The target is a DUF4912 domain-containing protein from Neobacillus, possibly a single domain of it. Its site combines strands with neighbouring loops and a little helix, and mixes nonpolar and charged side chains. The binder is a nanobody, numbered sequentially along its chain rather than by an antibody scheme.

Target sequence: MIQEMPIKGELKAKLVTPQKMFLYWDASDIPKKIIQSFFHLNFDKLVPIVRIYDVTEIIFNGKNAHHFYEVSISYQQGFWFIKGLTANRSYVAELGVYVSETSFFPIFRSTCIHTPSADIPLSNELYQDVLQFKRYEEEPPKWRDYVSTYSYYVEKNRPEENNA

Starting binder: QVQLQESGGGLEQAGDSLRLSCAASGLTSSSSATGWFRQAPGKEREFVAYIIGPGGNTYYTNSVKGRFTISRDNAKNTVYLQMNSLKPEDTAVYYCARPRLLTKDTSESEFAYWGQGTQVTVSS

Structure prediction before any mutation:
């Protein structure tokens, strides 16, 4: 039976502030099995990448975002903070790998995250989400080895349009 | 078609510094990776340093850690190798190279595009 790609429900996203989201996932063997099966490549040797797509006022189909940027992440860490979001936009995240020079293969896709206007007070629900994420921000600094990457926006170095 | 051109090689004294550049032309993505390899006289070509992915993660062979720094200027499609505290054993032809596949594997066979090399000579 053909698995629908990218897989939904595994990469989760929650808004932390109007400019920051928290991505999290189970660091399962799903990506390793998929990459071996589809491409005969070893996922552990590839570079896991998160793409952040601005999909404001569109229904995202994998190819039609207004723009996107990429960050290298640690898959085994099981979470990543994404900073530098713009208020009043809609975002989708994908976790995947390049399987060739130009072909990004998305493995997981998040639901759409909507950033509020910068002048909207934090809701009680958003405040509770922020409190539950403080533990992750105080963990040993694995993400400090990658901090500059997830705040980085590389529009002029963007690869060819993703397809697949 | 990607073309790579190294520059910045020369003759230096032990303890000095030198910066190599690797300029890329042709189609280049922000997710590409660039490595430096070197070949000393009578030796096989060996891995030196690697910068990979949009985050610019870096990897080094043990003999250059703390002395060499690889960096990238995406606006200029150029990768640099800053070589500090040079030693006579750093004498080699230095090559920049790019893999066909974005991979953490630094084996020479993973690299498809190579520059012509630049000579670095370090006298005692």
């Amino acid at each position: 039976m053909i698995q629908e790609m990218p897989i939904k429900g595994e990469l989760k996203a929650k808004l932390v502030t109007p400019q920051k989201m928290f991505l999290y996932w189970d660091a399962s063997d799903i990506p390793k099995k998929i990459i071996q099966s589809f491409f005969h490549l070893n996922f552990d040797k590839l570079v896991p990448i998160v793409r952040i797509y601005d999909v404001t006022e569109i229904i995202f189909n994998g190819k039609n975002a207004h723009h996107f940027y990429e960050v290298s992440i640690s898959y085994q860490q099981g979470f990543w903070f994404i900073k530098g979001l713009t208020a009043n936009r809609s975002y989708v995240a994908e976790l995947g790998v390049y399987v060739s020079e130009t072909s990004f293969f998305p493995i997981f896709r998040s639901t759409c995250i909507h950033t509020p206007s910068a002048d909207i007070p934090l809701s009680n629900e958003l405040y509770q989400d922020v409190l539950q994420f403080k533990r992750y921000e105080e963990e040993p600094p694995k993400w400090r080895d990658y901090v500059s990457t997830y705040s980085y926006y590389v529009e002029k170095n963007r690869p060819e349009e993703n397809n697949a | 078609q990607v073309q790579l051109q190294e520059s910045g090689g020369g003759l230096e004294q032990a303890g000095d510094s030198l910066r190599l550049s690797c300029a890329a032309s042709g189609l280049t993505s922000s997710s590409s990776a660039t490595g430096w390899f070197r070949q000393a006289p009578g030796k096989e070509r060996e891995f030196v340093a690697y910068i990979i992915g949009p985050g610019g993660n870096t990897y080094y062979t043990n003999s250059v850690k703390g002395r060499f720094t690889i960096s990238r200027d995406n606006a200029k499609n150029t990768v640099y190798l800053q070589m500090n505290s040079l030693k006579p054993e750093d004498t080699a032809v230095y090559y920049c190279a790019r893999p066909r596949l974005l991979t953490k594997d630094t084996s020479e066979s993973e690299f498809a595009y190579w520059g012509q090399g630049t000579q670095v000579t370090v006298s005692s």

Every structure and every change in binding described here comes from computation, with nothing measured. Each candidate is made from the best design so far, the incumbent, and compared with it.

## Candidate 1: positions 57 and 102

N57→L with L102→V is predicted to weaken binding. In the starting design, N57 in CDR2 rests on target Y146 and L102 in CDR3 on target V47. Valine's shorter reach might loosen the latter contact, but the variant cannot be placed reliably, and neither mutation is isolated.

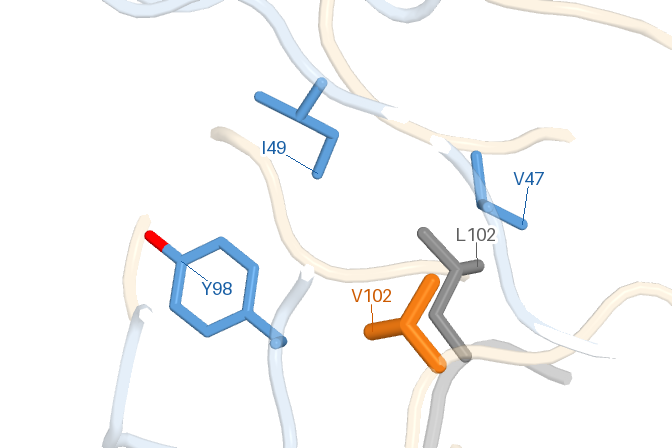
L102→V near target V47, I49 and Y98, with the old side chain gray, the new one orange and target residues blue. Dashes in these pictures mark polar contacts in a single prediction; the description keeps to bonds found in a majority of the models.

## Candidate 2: positions 52 and 102

With I52→H and L102→F, computed binding goes down sharply. Both original side chains, one in CDR2 and one in CDR3, lie against target V47. Rigid rings may fit around this valine less well than aliphatic chains do, although the pose is too uncertain to show it.

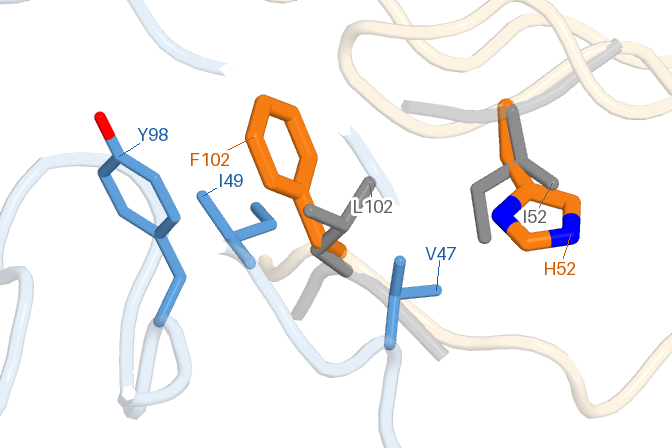
L102→F and I52→H laid onto the earlier pose, with target V47, I49 and Y98.

## Candidate 3: positions 30, 55 and 104

S30→E, G55→H and K104→T make a much poorer predicted binder. S30 in CDR1 only grazes target E70, and G55 in CDR2 target S72 and T149. K104 in CDR3 packs against target V47 and shares a backbone hydrogen bond with target K45. No dependable pose emerges, so repulsion between the new glutamate and E70 is just one possible cause.

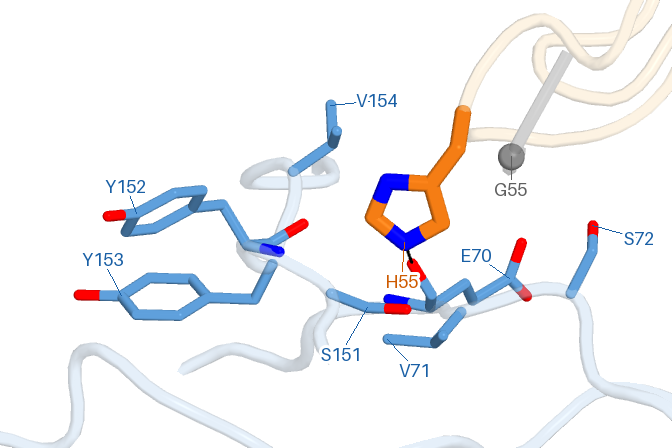
G55→H with target residues including E70, V71 and S72.

## Candidate 4: position 31

S31→T is predicted to be harmless, leaving binding about level. The CDR1 serine skims target E70 and Y98, while threonine, with its extra methyl group, settles against Y98 in a shifted pose. The starting design remains the incumbent.

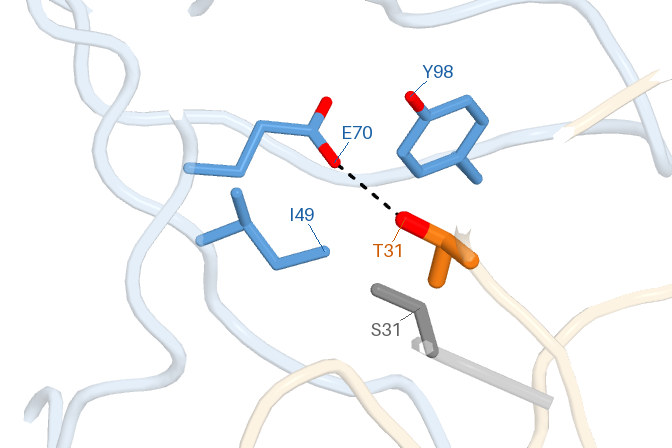
S31→T beside target I49, E70 and Y98.

## Candidate 5: positions 102, 105 and 113

Predicted affinity is far lower after L102→R, D105→S and Y113→V, all in CDR3. Arginine brings charge to a position facing nonpolar target V47, and valine cannot make the hydrogen bond that binder Y113 offers target E101. D105 has only a glancing contact with target K45. Any of these changes could matter, and the variant's placement is unresolved.

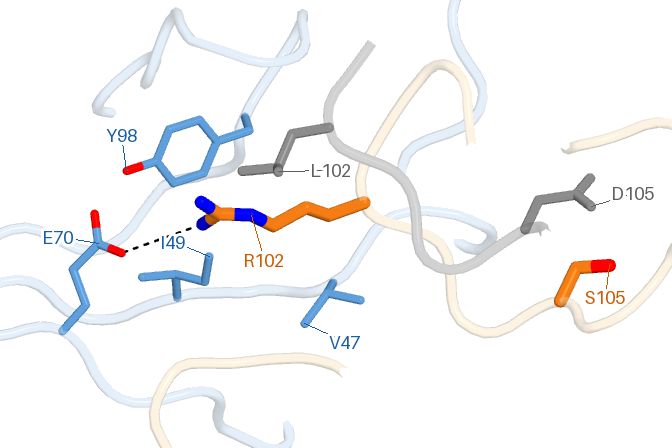
L102→R and D105→S with target V47, I49, E70 and Y98.

## Candidate 6: positions 31, 57 and 104

S31→T, N57→Y and K104→Y together give a better predicted binder, which becomes the incumbent. The pose shifts, and T31 now packs against target I49 and E70 and hydrogen-bonds to E70. Y57 gives up the asparagine's contact with target Y146. Y104 keeps the backbone bond to target K45, and its packing spreads from V47 to L46 and P48, a nonpolar stretch well suited to a ring.

Binder L102 also gains a backbone bond to target V47 and contact with I49. Since S31→T alone changes little, the gain probably needs at least one of the tyrosines.

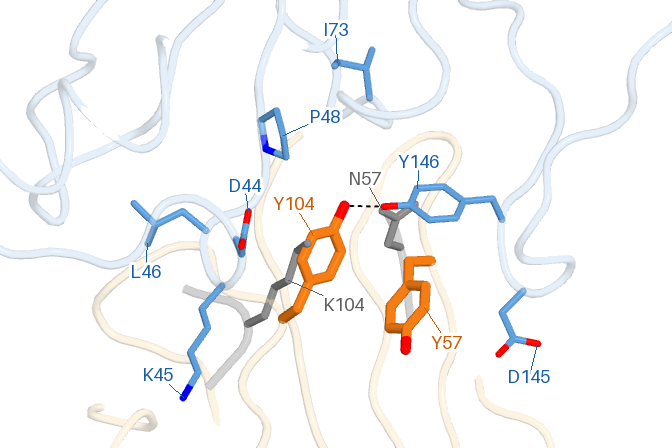
K104→Y and N57→Y with target residues including K45, L46, P48 and Y146.

## Candidate 7: position 57

Computed binding goes down with Y57→L. Neither side chain holds a steady contact with the target, and the shifted pose even adds packing between binder P54 and target S72. The contacts do not explain the loss.

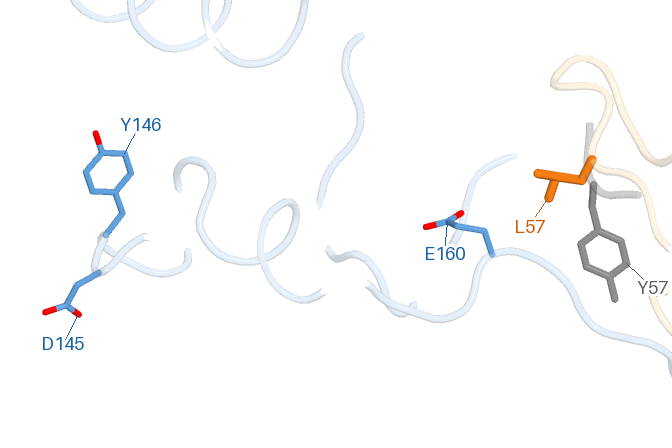
Y57→L with target D145, Y146 and E160.

## Candidate 8: position 104

Y104→G is predicted to be very harmful, and leaves no trustworthy pose. Glycine could in principle still make the backbone bond to target K45, but has no side chain to cover target L46, V47 and P48. Lost packing and a floppier CDR3 are both plausible causes.

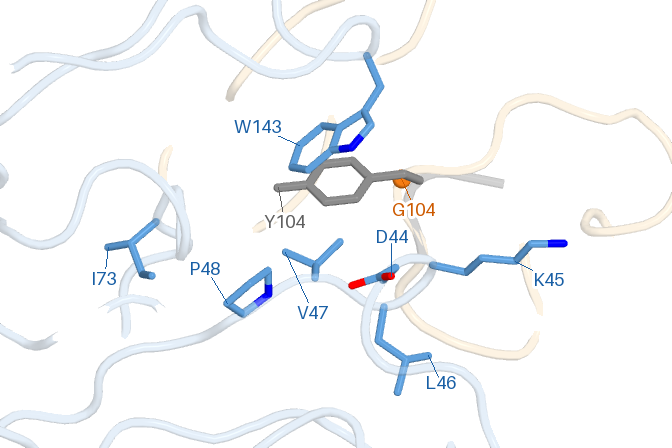
Y104→G beside target K45, L46, V47 and P48.

## Candidate 9: position 101

L101→P yields a far poorer predicted binder. This CDR3 leucine nestles among target L41, L46, V99 and S100, a largely hydrophobic pocket. Proline reaches less far and constrains the backbone, and either effect may be why the variant cannot be placed with confidence.

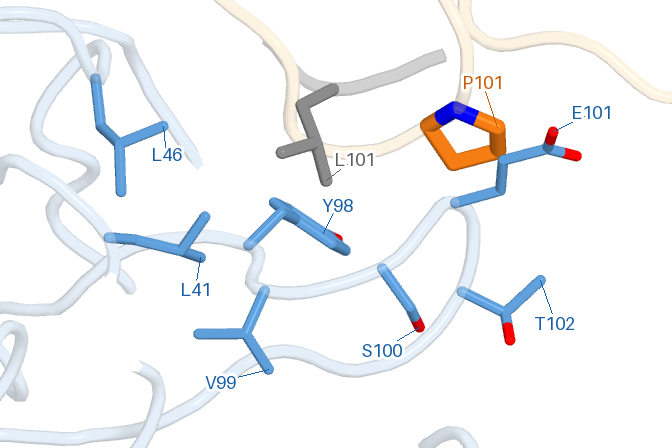
L101→P laid onto the earlier pose, with target residues including L41, L46, V99 and S100.

## Candidate 10: position 30

S30→R is predicted to strengthen binding and is carried forward. Where serine only brushes target E70, arginine packs against target F68, hydrogen-bonds to its backbone and forms a salt bridge with target E160. A long, positive side chain appears to suit this acidic edge of the site. As the pose adjusts, binder T31 adds a backbone hydrogen bond to E70.

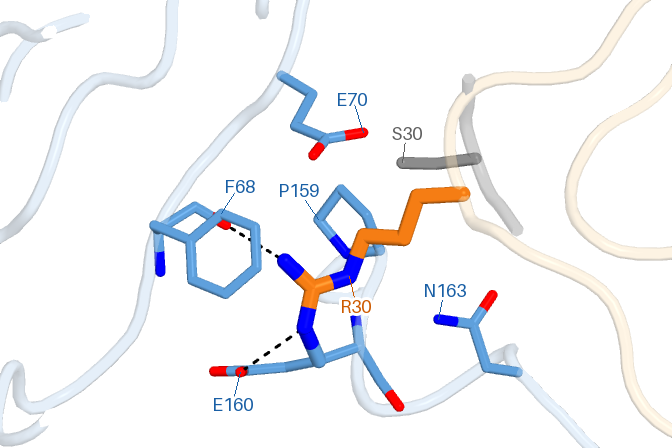
S30→R with target F68, E70 and E160, the old binder laid onto the new pose.

## Candidate 11: positions 30, 31 and 57

After R30→Y, T31→G and Y57→R, predicted affinity is much lower. Y30 loses all the arginine's interactions and merely grazes target E101, while G31 abandons target I49 and E70. Y57, which in the incumbent rests on target V147, becomes an arginine that skims target N162 and A164. Binder P54 also loses its backbone bonds to target S72. The loss of the CDR1 contacts is a likely contributor, though no mutation is isolated.

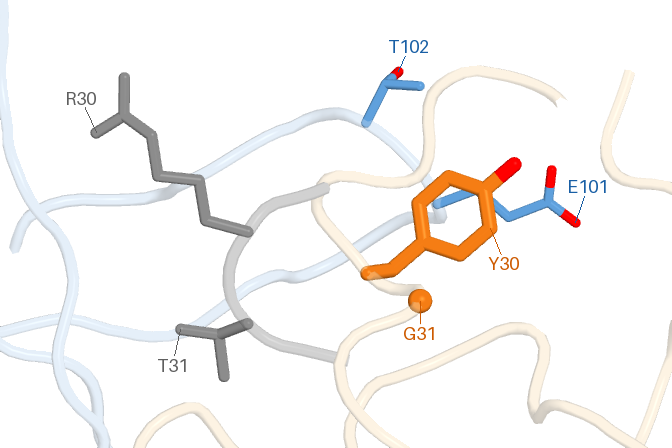
R30→Y and T31→G with target E101 and T102, the old binder laid onto the new pose.

## Candidate 12: positions 27 and 55

The pair L27→V and G55→S is predicted to be harmful. Position 27 in CDR1 has no lasting target contact either way. G55 lightly touches target V71 and S72, and serine adds a hydrogen bond to S72. However, the pose moves, breaking backbone bonds from binder P54 to S72 and from binder T31 to target E70. The new bond may not repay those losses.

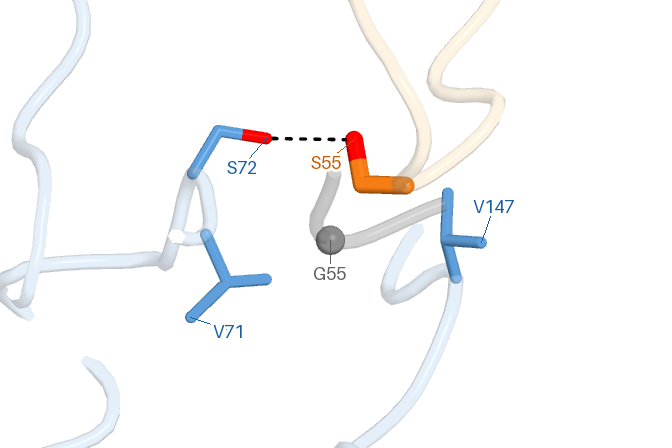
G55→S beside target V71, S72 and V147.

## Candidate 13: position 52

I52→H on its own lowers computed binding. Histidine still packs against target V47, but the binder shifts. Binder P54 gains packing on target I49, E70 and S72, while binder T31 loses its contact with I49 and its hydrogen bonds to E70. The flat, polar ring seems to seat the binder at CDR1's expense.

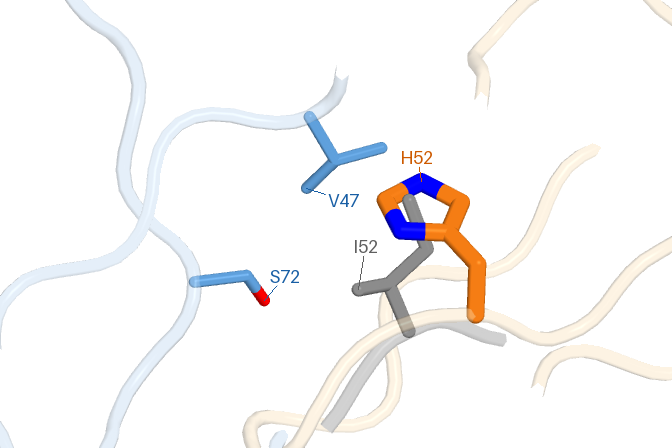
I52→H with target V47 and S72.

## Candidate 14: positions 28, 57 and 58

Binding is predicted to weaken greatly with T28→S, Y57→D and T58→V. Position 28 in CDR1 stays out of steady contact. In CDR2, D57 loses the tyrosine's packing on target V147, and V58 the threonine's light touch on target D145 and Y146. Aspartate may be unwelcome near the acidic D145, but binder T31 and P54 also lose backbone bonds in the altered pose, so the cause is unclear.

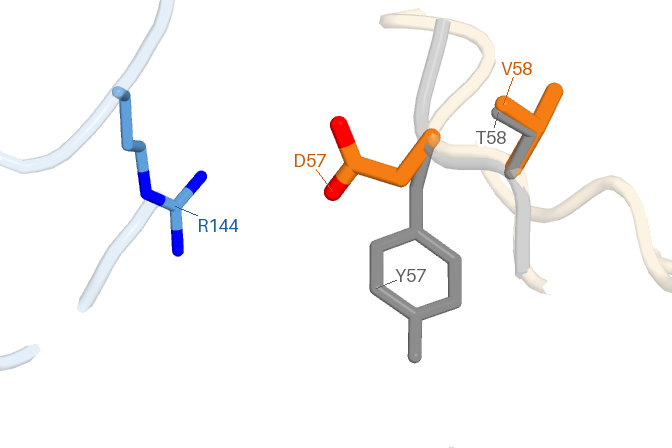
Y57→D and T58→V with target R144, the old binder laid onto the new pose.

## Candidate 15: position 32

S32→Y sends computed binding steeply down. The CDR1 serine has no steady target contact, whereas tyrosine packs against target E70 and Y98 and hydrogen-bonds to E70. Meanwhile binder T31 loses its bonds to E70 and its packing on target I49. In this setting the ring appears to displace its neighbour, a reminder that added contacts need not help.

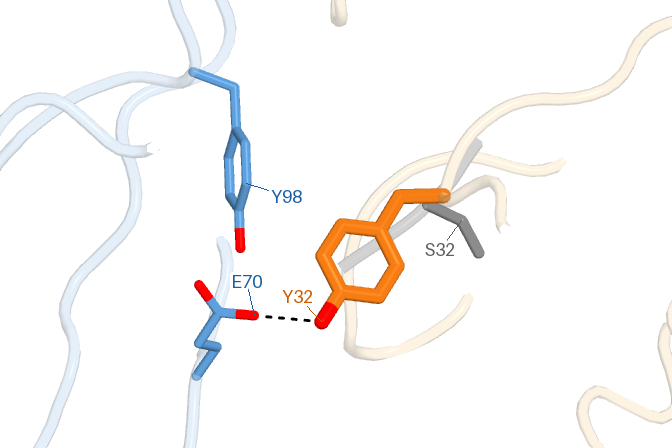
S32→Y beside target E70 and Y98.

## Candidate 16: position 52

With I52→V, predicted affinity is lower. Valine is one carbon smaller and only just reaches target V47, on which isoleucine packs. The binder shifts, costing T31 its packing on target I49 and backbone bond to target E70, and P54 a backbone bond with target S72. In this incumbent, valine seems too short to hold the arrangement.

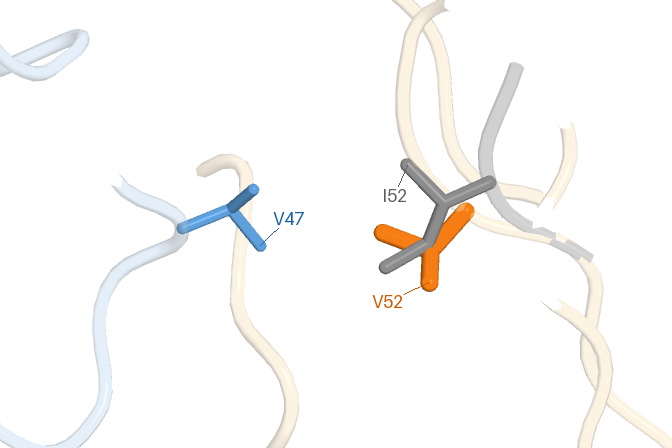
I52→V with target V47, the old binder laid onto the new pose.

## Candidate 17: positions 32 and 53

S32→Y combined with G53→W raises computed binding, giving a new incumbent. Neither position, in CDR1 or CDR2, steadily touches the target before or after. In the shifted pose, binder R30 gains packing and a hydrogen bond with target N157. Binder Y57 leaves target V147, and binder L102 and Y104 lose bonds to the backbone of target V47 and I73, respectively.

The contacts do not account for the gain. W53 is the only difference from candidate 15 and may redirect Y32 or reshape the loops, but it is never tested alone.

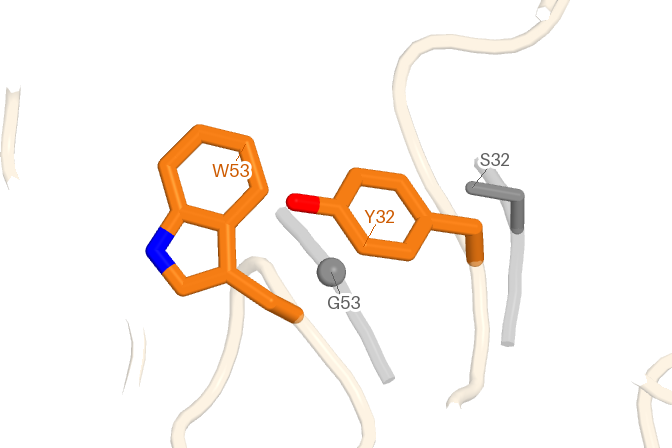
G53→W and S32→Y, with no target residue close enough to be drawn.

## Candidate 18: position 52

I52→V, made on this incumbent, is predicted to be helpful and is kept. Here valine packs against target V47 just as isoleucine does. Binder L102 recovers its backbone bond with V47, and binder R30 gains packing on target E70 while losing its hydrogen bond to target N157. The contrast with candidate 16 suggests that Y32 and W53 change the space available, so that the smaller side chain now fits.

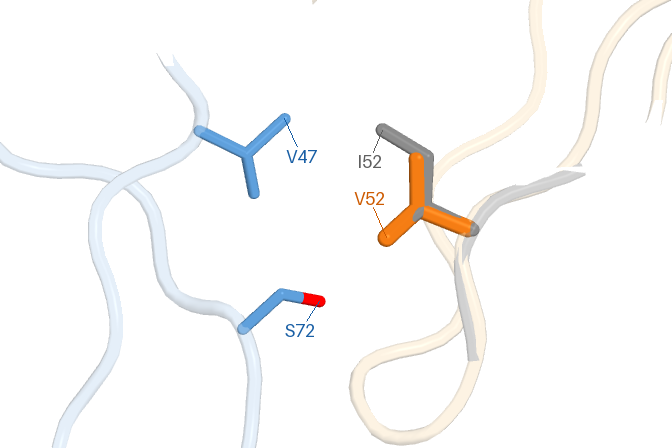
I52→V beside target V47 and S72.

## The resulting design

Candidate 18 is the best overall, a far better predicted binder than the start, with a confidently modelled interface. It carries S30→R, S31→T, S32→Y, I52→V, G53→W, N57→Y and K104→Y.

Final binder: QVQLQESGGGLEQAGDSLRLSCAASGLTSRTYATGWFRQAPGKEREFVAYIVWPGGYTYYTNSVKGRFTISRDNAKNTVYLQMNSLKPEDTAVYYCARPRLLTYDTSESEFAYWGQGTQVTVSS

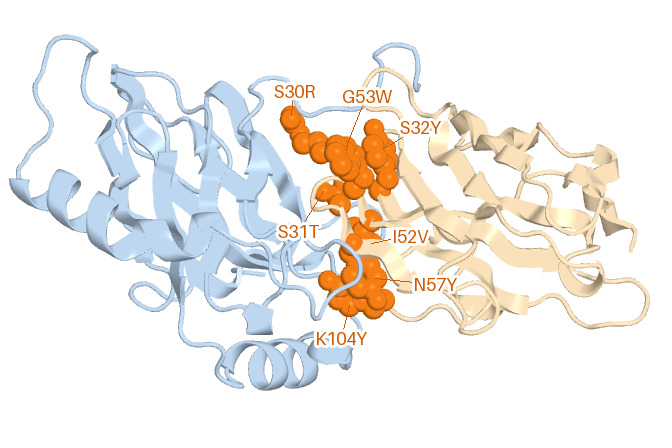
The final complex, with the target pale blue, the binder pale orange and side chains that differ from the start as orange spheres.

## What the predictions favor

The predictions favor nonpolar cover for the target's stretch from L46 to I49. The binder supplies leucines at 101 and 102, a tyrosine at 104, and a branched aliphatic residue at 52 whose best size depends on its surroundings. Binder residues 102 to 104 also hydrogen-bond to the backbone of target K45 and V47, while binder R100 and Y113 engage target E101.

In CDR1, the preferred arrangement has a long, positive arginine at 30 reaching target F68, and a threonine at 31 against target I49 and E70. In CDR2, binder P54 and T58 make backbone bonds with target S72 and D145, and tyrosine fares better than leucine at 57.

The predictions argue against proline at binder position 101, glycine at 104, histidine at 52, and tyrosine at 32 without tryptophan at 53. Replacing binder L102 also fares poorly, though always alongside other mutations. Above all, they disfavor gaining one local contact at the cost of the hydrogen bonds to target E70 and S72.